User: A phenylalanine, in a patch rich in methionine and leucine, marks the site on this target, a phage tail assembly protein from Stappiaceae. The starting minibinder has 82 residues and two helices.

Target: MAKPKSKDVKLEFPVEHDGREISVLTIRRMRAGDSLIAEGVESQAEAGFALLAELAGQPIEVIKALDLDDFAAASEAMASQMGKQSRALMKAMKQSDEAASPGGI

Starting binder: SALARLKQTHHRPSFEIFLVKFVLTAKLLAAEGRAARAGEGEKKEKEKEEEKAARLRRLIAKAERMERELEEEFNRQAPLLQ

Predicted starting complex, target first:
Amino acid sequence: MAKPKSKDVKLEFPVEHDGREISVLTIRRMRAGDSLIAEGVESQAEAGFALLAELAGQPIEVIKALDLDDFAAASEAMASQMGKQSRALMKAMKQSDEAASPGGI
Amino acid sequence: SALARLKQTHHRPSFEIFLVKFVLTAKLLAAEGRAARAGEGEKKEKEKEEEKAARLRRLIAKAERMERELEEEFNRQAPLLQ
Repeated sequence: MAKPKSKDVKLEFPVEHDGREISVLTIRRMRAGDSLIAEGVESQAEAGFALLAELAGQPIEVIKALDLDDFAAASEAMASQMGKQSRALMKAMKQSDEAASPGGI
Repeated sequence: SALARLKQTHHRPSFEIFLVKFVLTAKLLAAEGRAARAGEGEKKEKEKEEEKAARLRRLIAKAERMERELEEEFNRQAPLLQ
């Protein structure tokens, strides 16, 4: 199957902003220049919110208003758009954790 | 080699680790929220979410260690790139 250019995240808890109800976030593919968003912000947390807002095409206030489950889903969608190196790093870290502490305890 | 790549790209590997840390933190907050919302009759689900949170905290700590190690390596090499 062809890879989609973006990922839709249906919000379990829609957000109201400026009189509009937002029930779906559409997360676009990350571009090389998006890393500059993080360089312009001192706080890593704020940089992450700004990046997610940019990819979703939404004001940062919408991202800050997300339910925590929806925030995690949106962040996962952003993760699926990460570059090859970032995805490989995430996978390697998960494998190391399984070896060191097999789940289920 | 790796030194030549650093000279040519000006890329800091910290952005990749930053993204990983941000995503792991988002998942941690969600797991903690679900654990906090678990009622008395949902003890098994609460324990499941707490275990998930514990794994996520370990992964975040590992990412932070890797970030420090990469920054130290980058700073050690910076004088050599001039």

How do they fit together?

Reply: All structures and outcomes here come from computation, not measurement. The binder's first helix lays Phe15, Leu19, Phe22 and Val23 across the patch, with Phe22 against that phenylalanine, target Phe71. The second helix covers target Met93 and Asp97. Each design mutates the template, the best binder so far.

User: What does Phe18Met + Lys21Arg + Leu24Val + Leu29Pro do?

Reply: It underperforms badly in silico, yielding no reliable complex. The original residues meet target Gln44, Gly48, Met90 and Leu68, among others. Proline probably disrupts the first helix, though its effect cannot be separated from the rest.

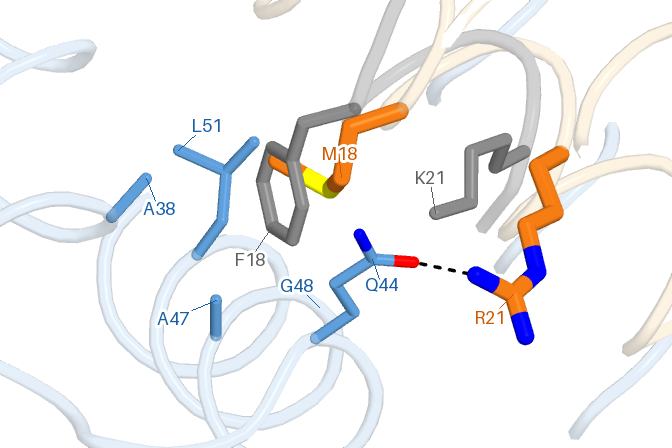
Phe18Met and Lys21Arg near target Gln44, Ala47 and Gly48, with old side chains gray, new ones orange and target residues blue. Each close-up shows one of several predicted models, with close polar atoms joined by dashes; the description keeps to bonds found in a majority of the models.

User: And Lys21Tyr + Phe22Leu + Leu29Glu?

Reply: This ranks far lower, and the binder cannot be placed with confidence. Leucine may underfill the space Phe22 occupies between target Gly48, Phe71 and Met78. The design also replaces the lysine that hydrogen-bonds to target Gln44 and puts a charge where Leu29 meets target Leu68.

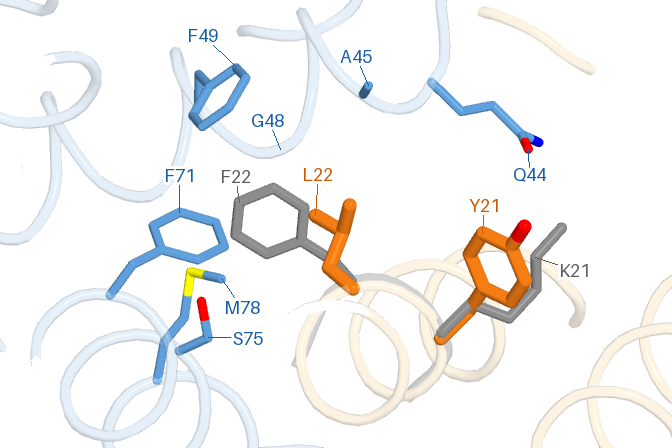
Phe22Leu and Lys21Tyr with target Gln44, Gly48, Phe71 and Met78.

User: How about Phe18Leu + Lys27Gln + Gly33Ala?

Reply: The combination is computed to be favorable and becomes the template. Leu18 keeps target Gln44 but leaves Ala47 and Gly48, while binder Leu19 gains target Leu51 and binder Phe22 gains target Phe49. Gln27 trades a salt bridge with target Glu76 for a hydrogen bond to the backbone of Ala72, and removes a positive charge near target Lys94. Ala33 grazes target Leu68 and should suit a helix better than glycine. Any of these could contribute.

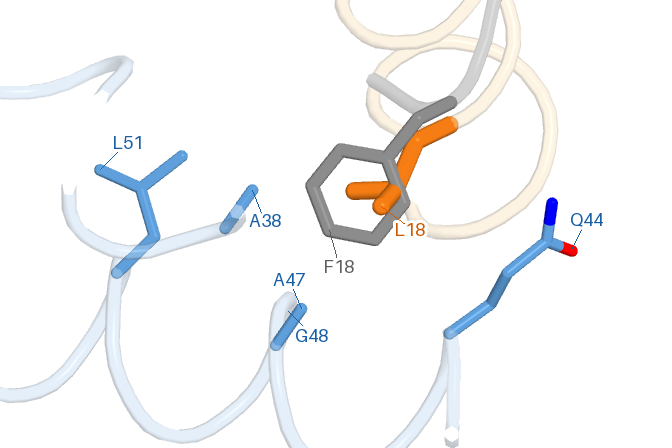
Phe18Leu beside target Gln44, Ala47 and Gly48.

User: What happens with Phe15Tyr + Gln27Arg + Lys62Asn?

Reply: It is predicted to be very damaging. Tyr15 keeps target Ser35 but loses Ala38 and Leu51, perhaps because its hydroxyl fits poorly among nonpolar groups. Asn62 touches target Met93 but lacks the lysine's hydrogen bond to Ser96. Arg27 restores the salt bridge to target Glu76, which does not rescue the design.

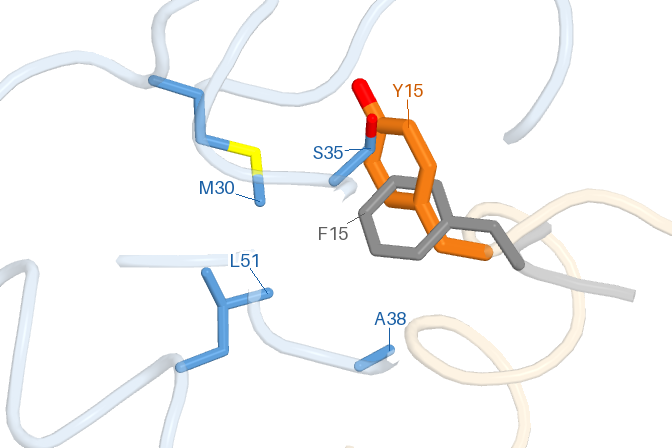
Phe15Tyr with target Met30, Ser35, Ala38 and Leu51.

User: What about Arg5Tyr + Leu19Phe + Phe22Glu + Met66Pro?

Reply: The design ranks much lower, and the binder shifts. Phe19 leaves target Leu51 and Met82 for Asp34 and Ser35. Glu22 meets only target Leu51, abandoning the aromatic ring's pocket, where a charge would be costly to bury. Pro66 loses target Leu89 and Met93 and may kink the second helix. Position 5 stays out of the interface.

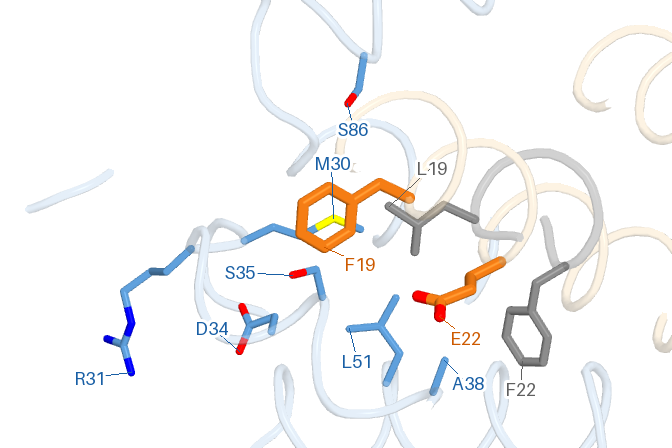
Leu19Phe and Phe22Glu near target Met30, Asp34, Ser35 and Leu51.

User: And Leu24Phe + Ala63Leu?

Reply: This pair outperforms the template in silico and replaces it. Leu24 only brushes target Met93, whereas Phe24 lies against Met90, Met93 and Lys94. Leu63 adds target Leu89 to the alanine's contact with Met93. Flexible methionines accommodate bulky nonpolar neighbors well, so fuller coverage plausibly explains the gain. Elsewhere, binder Phe22 reaches target Leu52, although binder Val20 and Met66 lose target Met93 and Leu89, respectively.

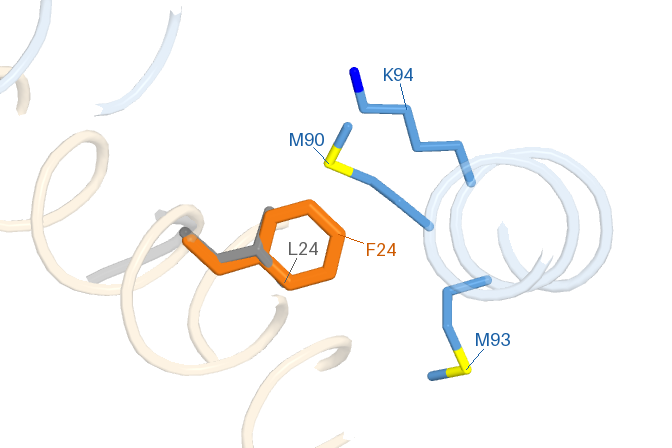
Leu24Phe against target Met90, Met93 and Lys94.

User: How does Leu19Tyr + Phe22Tyr + Ala30Gln + Arg55Asp fare?

Reply: It is computed to be highly unfavorable, with no dependable binding arrangement. Leu19 and Phe22 occupy nonpolar surroundings that share target Met78, where tyrosines may bring unwanted bulk and hydroxyls. Gln30 enlarges a residue close to target Ala72, and Asp55 turns a salt-bridge partner of target Asp97 into a like charge.

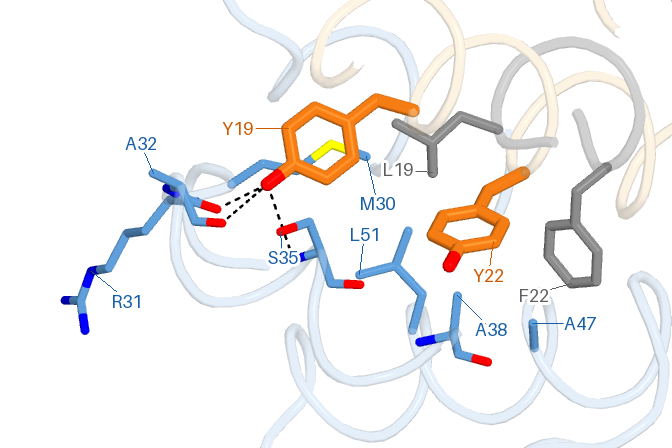
Leu19Tyr and Phe22Tyr with target Met30, Ser35, Ala38 and Leu51.

User: Next is Glu16Lys + Leu19Ile + Phe24His + Ala30Ile.

Reply: That underperforms severely in silico, and no trustworthy complex emerges. Lys16 reverses the charge beside target Gln85 and Ser86, Ile19 changes the shape presented to target Met30 and Met82, and His24 brings polarity to target Met90 and Met93. Ile30 might crowd target Ala72. Which matters most is unresolved.

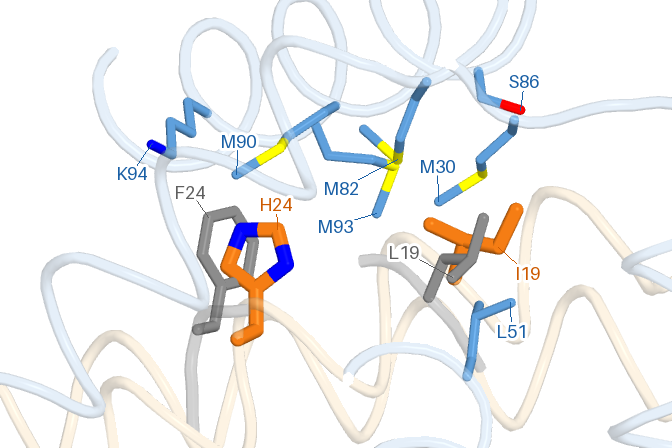
Leu19Ile and Phe24His near target Met30, Met82, Met90 and Met93.

User: What of Ile17Leu + Arg37Thr + Arg58Ser?

Reply: It ranks lower. Leu17 sits more firmly against target Leu89, but Thr37 and Ser58 give up the arginines' salt bridges to target Asp69 and Asp97. Binder Phe22 also loses target Leu52. The added nonpolar contact apparently cannot offset these losses.

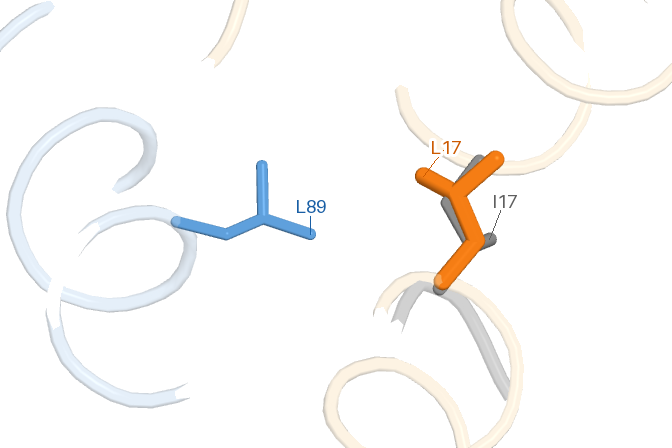
Ile17Leu next to target Leu89.

User: And Phe22Gln + Ala26Val + Arg34Lys + Glu67Pro?

Reply: These are predicted to be strongly damaging, and the binder is displaced. Gln22 leaves the pocket and hydrogen-bonds to the backbone of target Ser35. Val26 spreads from target Phe71 to Gly48, Ser75 and Met78, partly where the ring used to sit. Lys34 loses the salt bridge to target Asp69, and Pro67 the hydrogen bond to target Gln44. Losing the Phe22 anchor may drive the shift, though the proline could contribute.

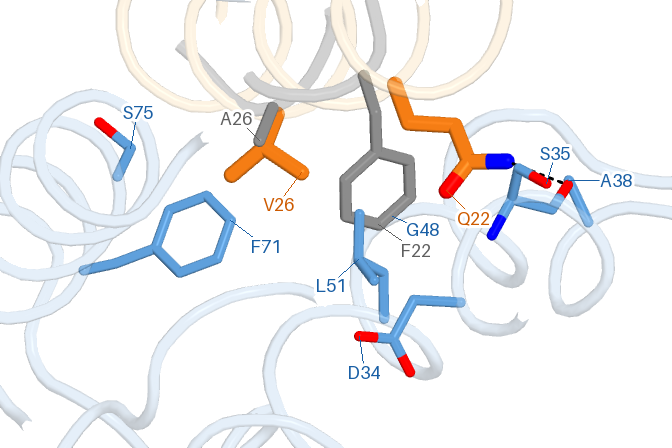
Phe22Gln and Ala26Val near target Ser35, Leu51 and Phe71, with the old binder laid onto the new pose.

User: What comes of Leu29Val + Ala30Pro + Arg37Ala + Arg55Leu?

Reply: The set is computed to be very unfavorable. Val29 and Pro30 both touch target Leu68, but Ala37 loses the salt bridge to target Asp69, and Leu55 meets target Asp97 without a complementary charge. Binder Leu19 and Phe22 also lose target Leu51 and Leu52, respectively, possibly because proline distorts their helix.

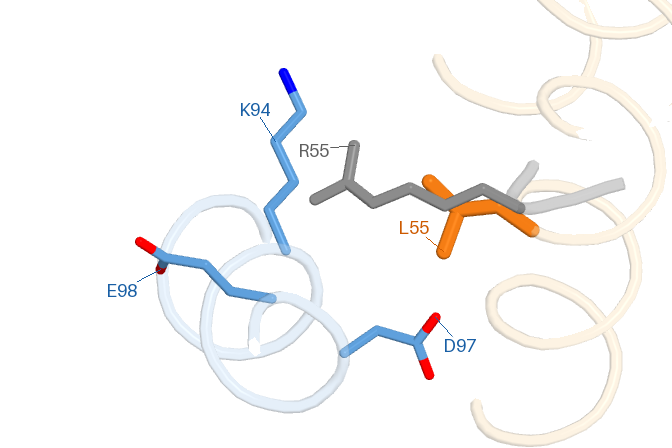
Arg55Leu near target Lys94, Asp97 and Glu98.

User: How about Ala2Pro + Leu19Met?

Reply: The pair is predicted to be tolerated, with no real gain, so the template stays. Met19 keeps target Met30, Met78 and Met82 while losing Leu51, suggesting that a flexible nonpolar chain can stand in for leucine. Pro2 skims target Leu89 and Ala92, and sits at the start of the helix, where proline does little harm.

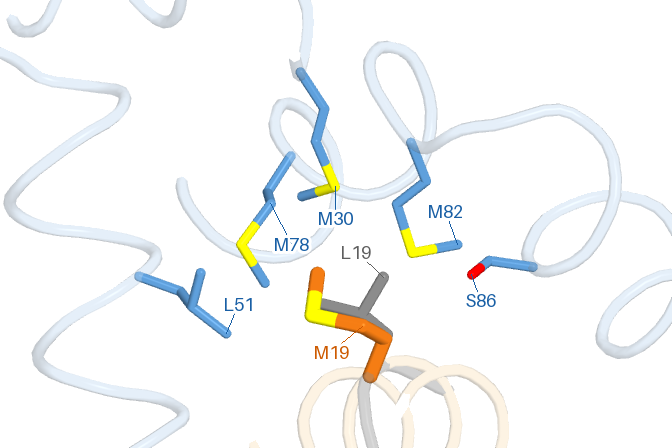
Leu19Met among target Met30, Leu51, Met78 and Met82.

User: And Glu16Asn + Leu18Phe + Gln27Gly?

Reply: It ranks about level, leaving the template in place. Asn16 adds hydrogen bonds to target Gln85 and Ser86, and Phe18 recovers target Ala47 and Gly48. Gly27 drops what are by now only light contacts around target Glu76. Binder His11 gains target Glu39, but binder Leu19 loses target Leu51 and binder Phe22 loses target Phe49 and Leu52, so the changes may cancel.

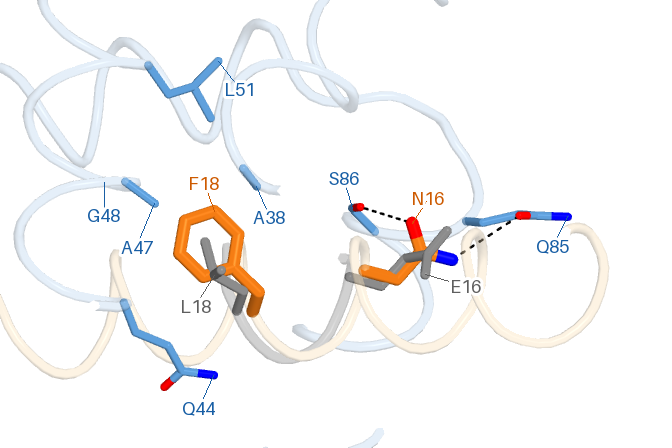
Leu18Phe and Glu16Asn with target Gln44, Gly48, Gln85 and Ser86.

User: What does Val23Ile + Gln27Asn + Arg55Ala + Glu72Arg give?

Reply: It underperforms by a wide margin in silico, with no credible placement of the binder. Ile23 enlarges the valine facing target Ala79 and Met90, Asn27 shortens a marginal contact, and Ala55 removes a salt bridge to target Asp97. Binder position 72 has no steady target partner in the template. These contacts do not explain so large a drop.

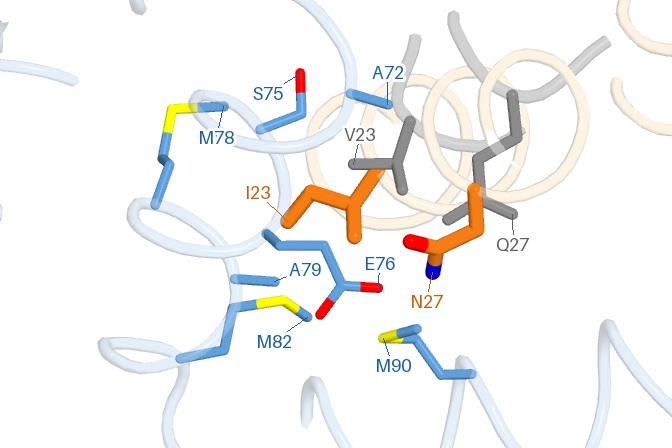
Val23Ile and Gln27Asn near target Glu76, Ala79 and Met90.

User: What about Glu16Asp + Gln27Asn + Leu59Arg + Glu64Asp?

Reply: This is computed to be roughly neutral and is not carried forward. Asp16 gains hydrogen bonding to target Ser86, and Asn27 to target Glu76. Arg59 keeps target Met93, reaches Lys94 and forms a salt bridge with Asp97, but binder Arg55 and Arg58 lose theirs, so the pairing seems merely to move. Position 64 stays clear of the target.

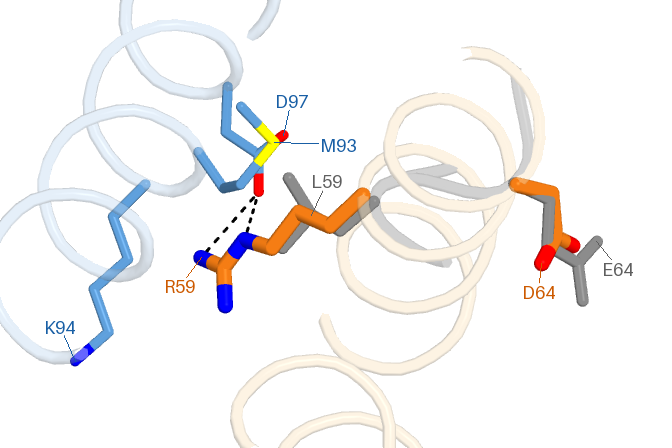
Leu59Arg and Glu64Asp, with target Met93, Lys94 and Asp97.

User: And Pro13Gln + Glu16Asp + Val23Ile + Leu59Met?

Reply: It is predicted to be advantageous and becomes the template. Ile23 retains target Ala79 and Met90 and adds Ser75, Met78 and Met82, suggesting that valine leaves room to fill. Isoleucine alone therefore seems unlikely to explain the earlier drop. Asp16 hydrogen-bonds to target Ser86, and Met59 adds target Lys94 to Met93 and Asp97. Gln13 makes no steady contact but may ease the helix. Binder His11 gains target Ser35 and Glu39, while binder Phe15 and Leu19 lose target Ala38 and Leu51, respectively. No single mutation can be credited.

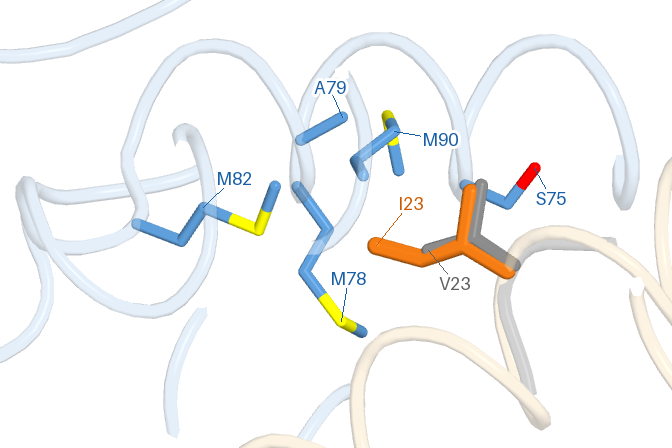
Val23Ile among target Ser75, Met78, Ala79, Met82 and Met90.

User: Which design is best overall, and what does this target want?

Reply: The last one ranks far higher than the start, with a confidently modelled interface. It carries Pro13Gln + Glu16Asp + Phe18Leu + Val23Ile + Leu24Phe + Lys27Gln + Gly33Ala + Leu59Met + Ala63Leu.

Final binder: SALARLKQTHHRQSFDILLVKFIFTAQLLAAEARAARAGEGEKKEKEKEEEKAARLRRMIAKLERMERELEEEFNRQAPLLQ

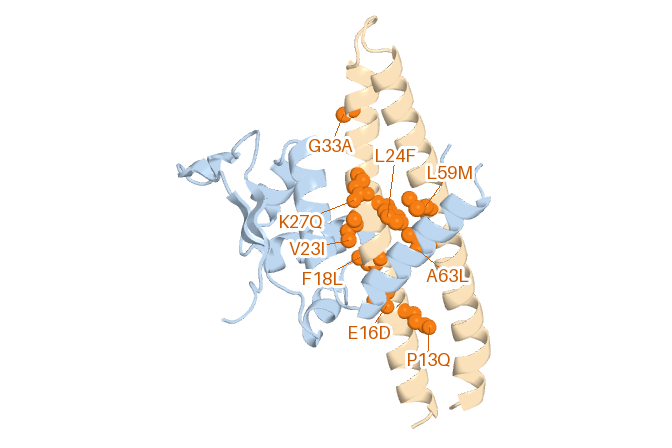
The final complex, with the target pale blue, the binder pale orange and side chains that differ from the start as orange spheres.

The predictions favor a nonpolar core on the binder's first helix: phenylalanine at 15, leucine or methionine at 19, phenylalanine at 22 against target Phe49, Phe71 and Met78, and isoleucine at 23. They also favor large nonpolar side chains at binder positions 24, 59 and 63, covering target Met93 and its neighbors.

Around that core, they favor binder arginines at 34, 37 and 58 facing target Asp69 and Asp97, a short polar residue at binder position 16 for target Ser86, and binder Lys21 and Glu67 for target Gln44. Binder positions 18 and 27 appear more permissive.

Since mutations come in groups, the cautions are inferences. The predictions argue against replacing binder Phe22, putting polar groups at 15, 19 or 24, stripping the arginines that face the target's aspartates, and placing proline within either helix.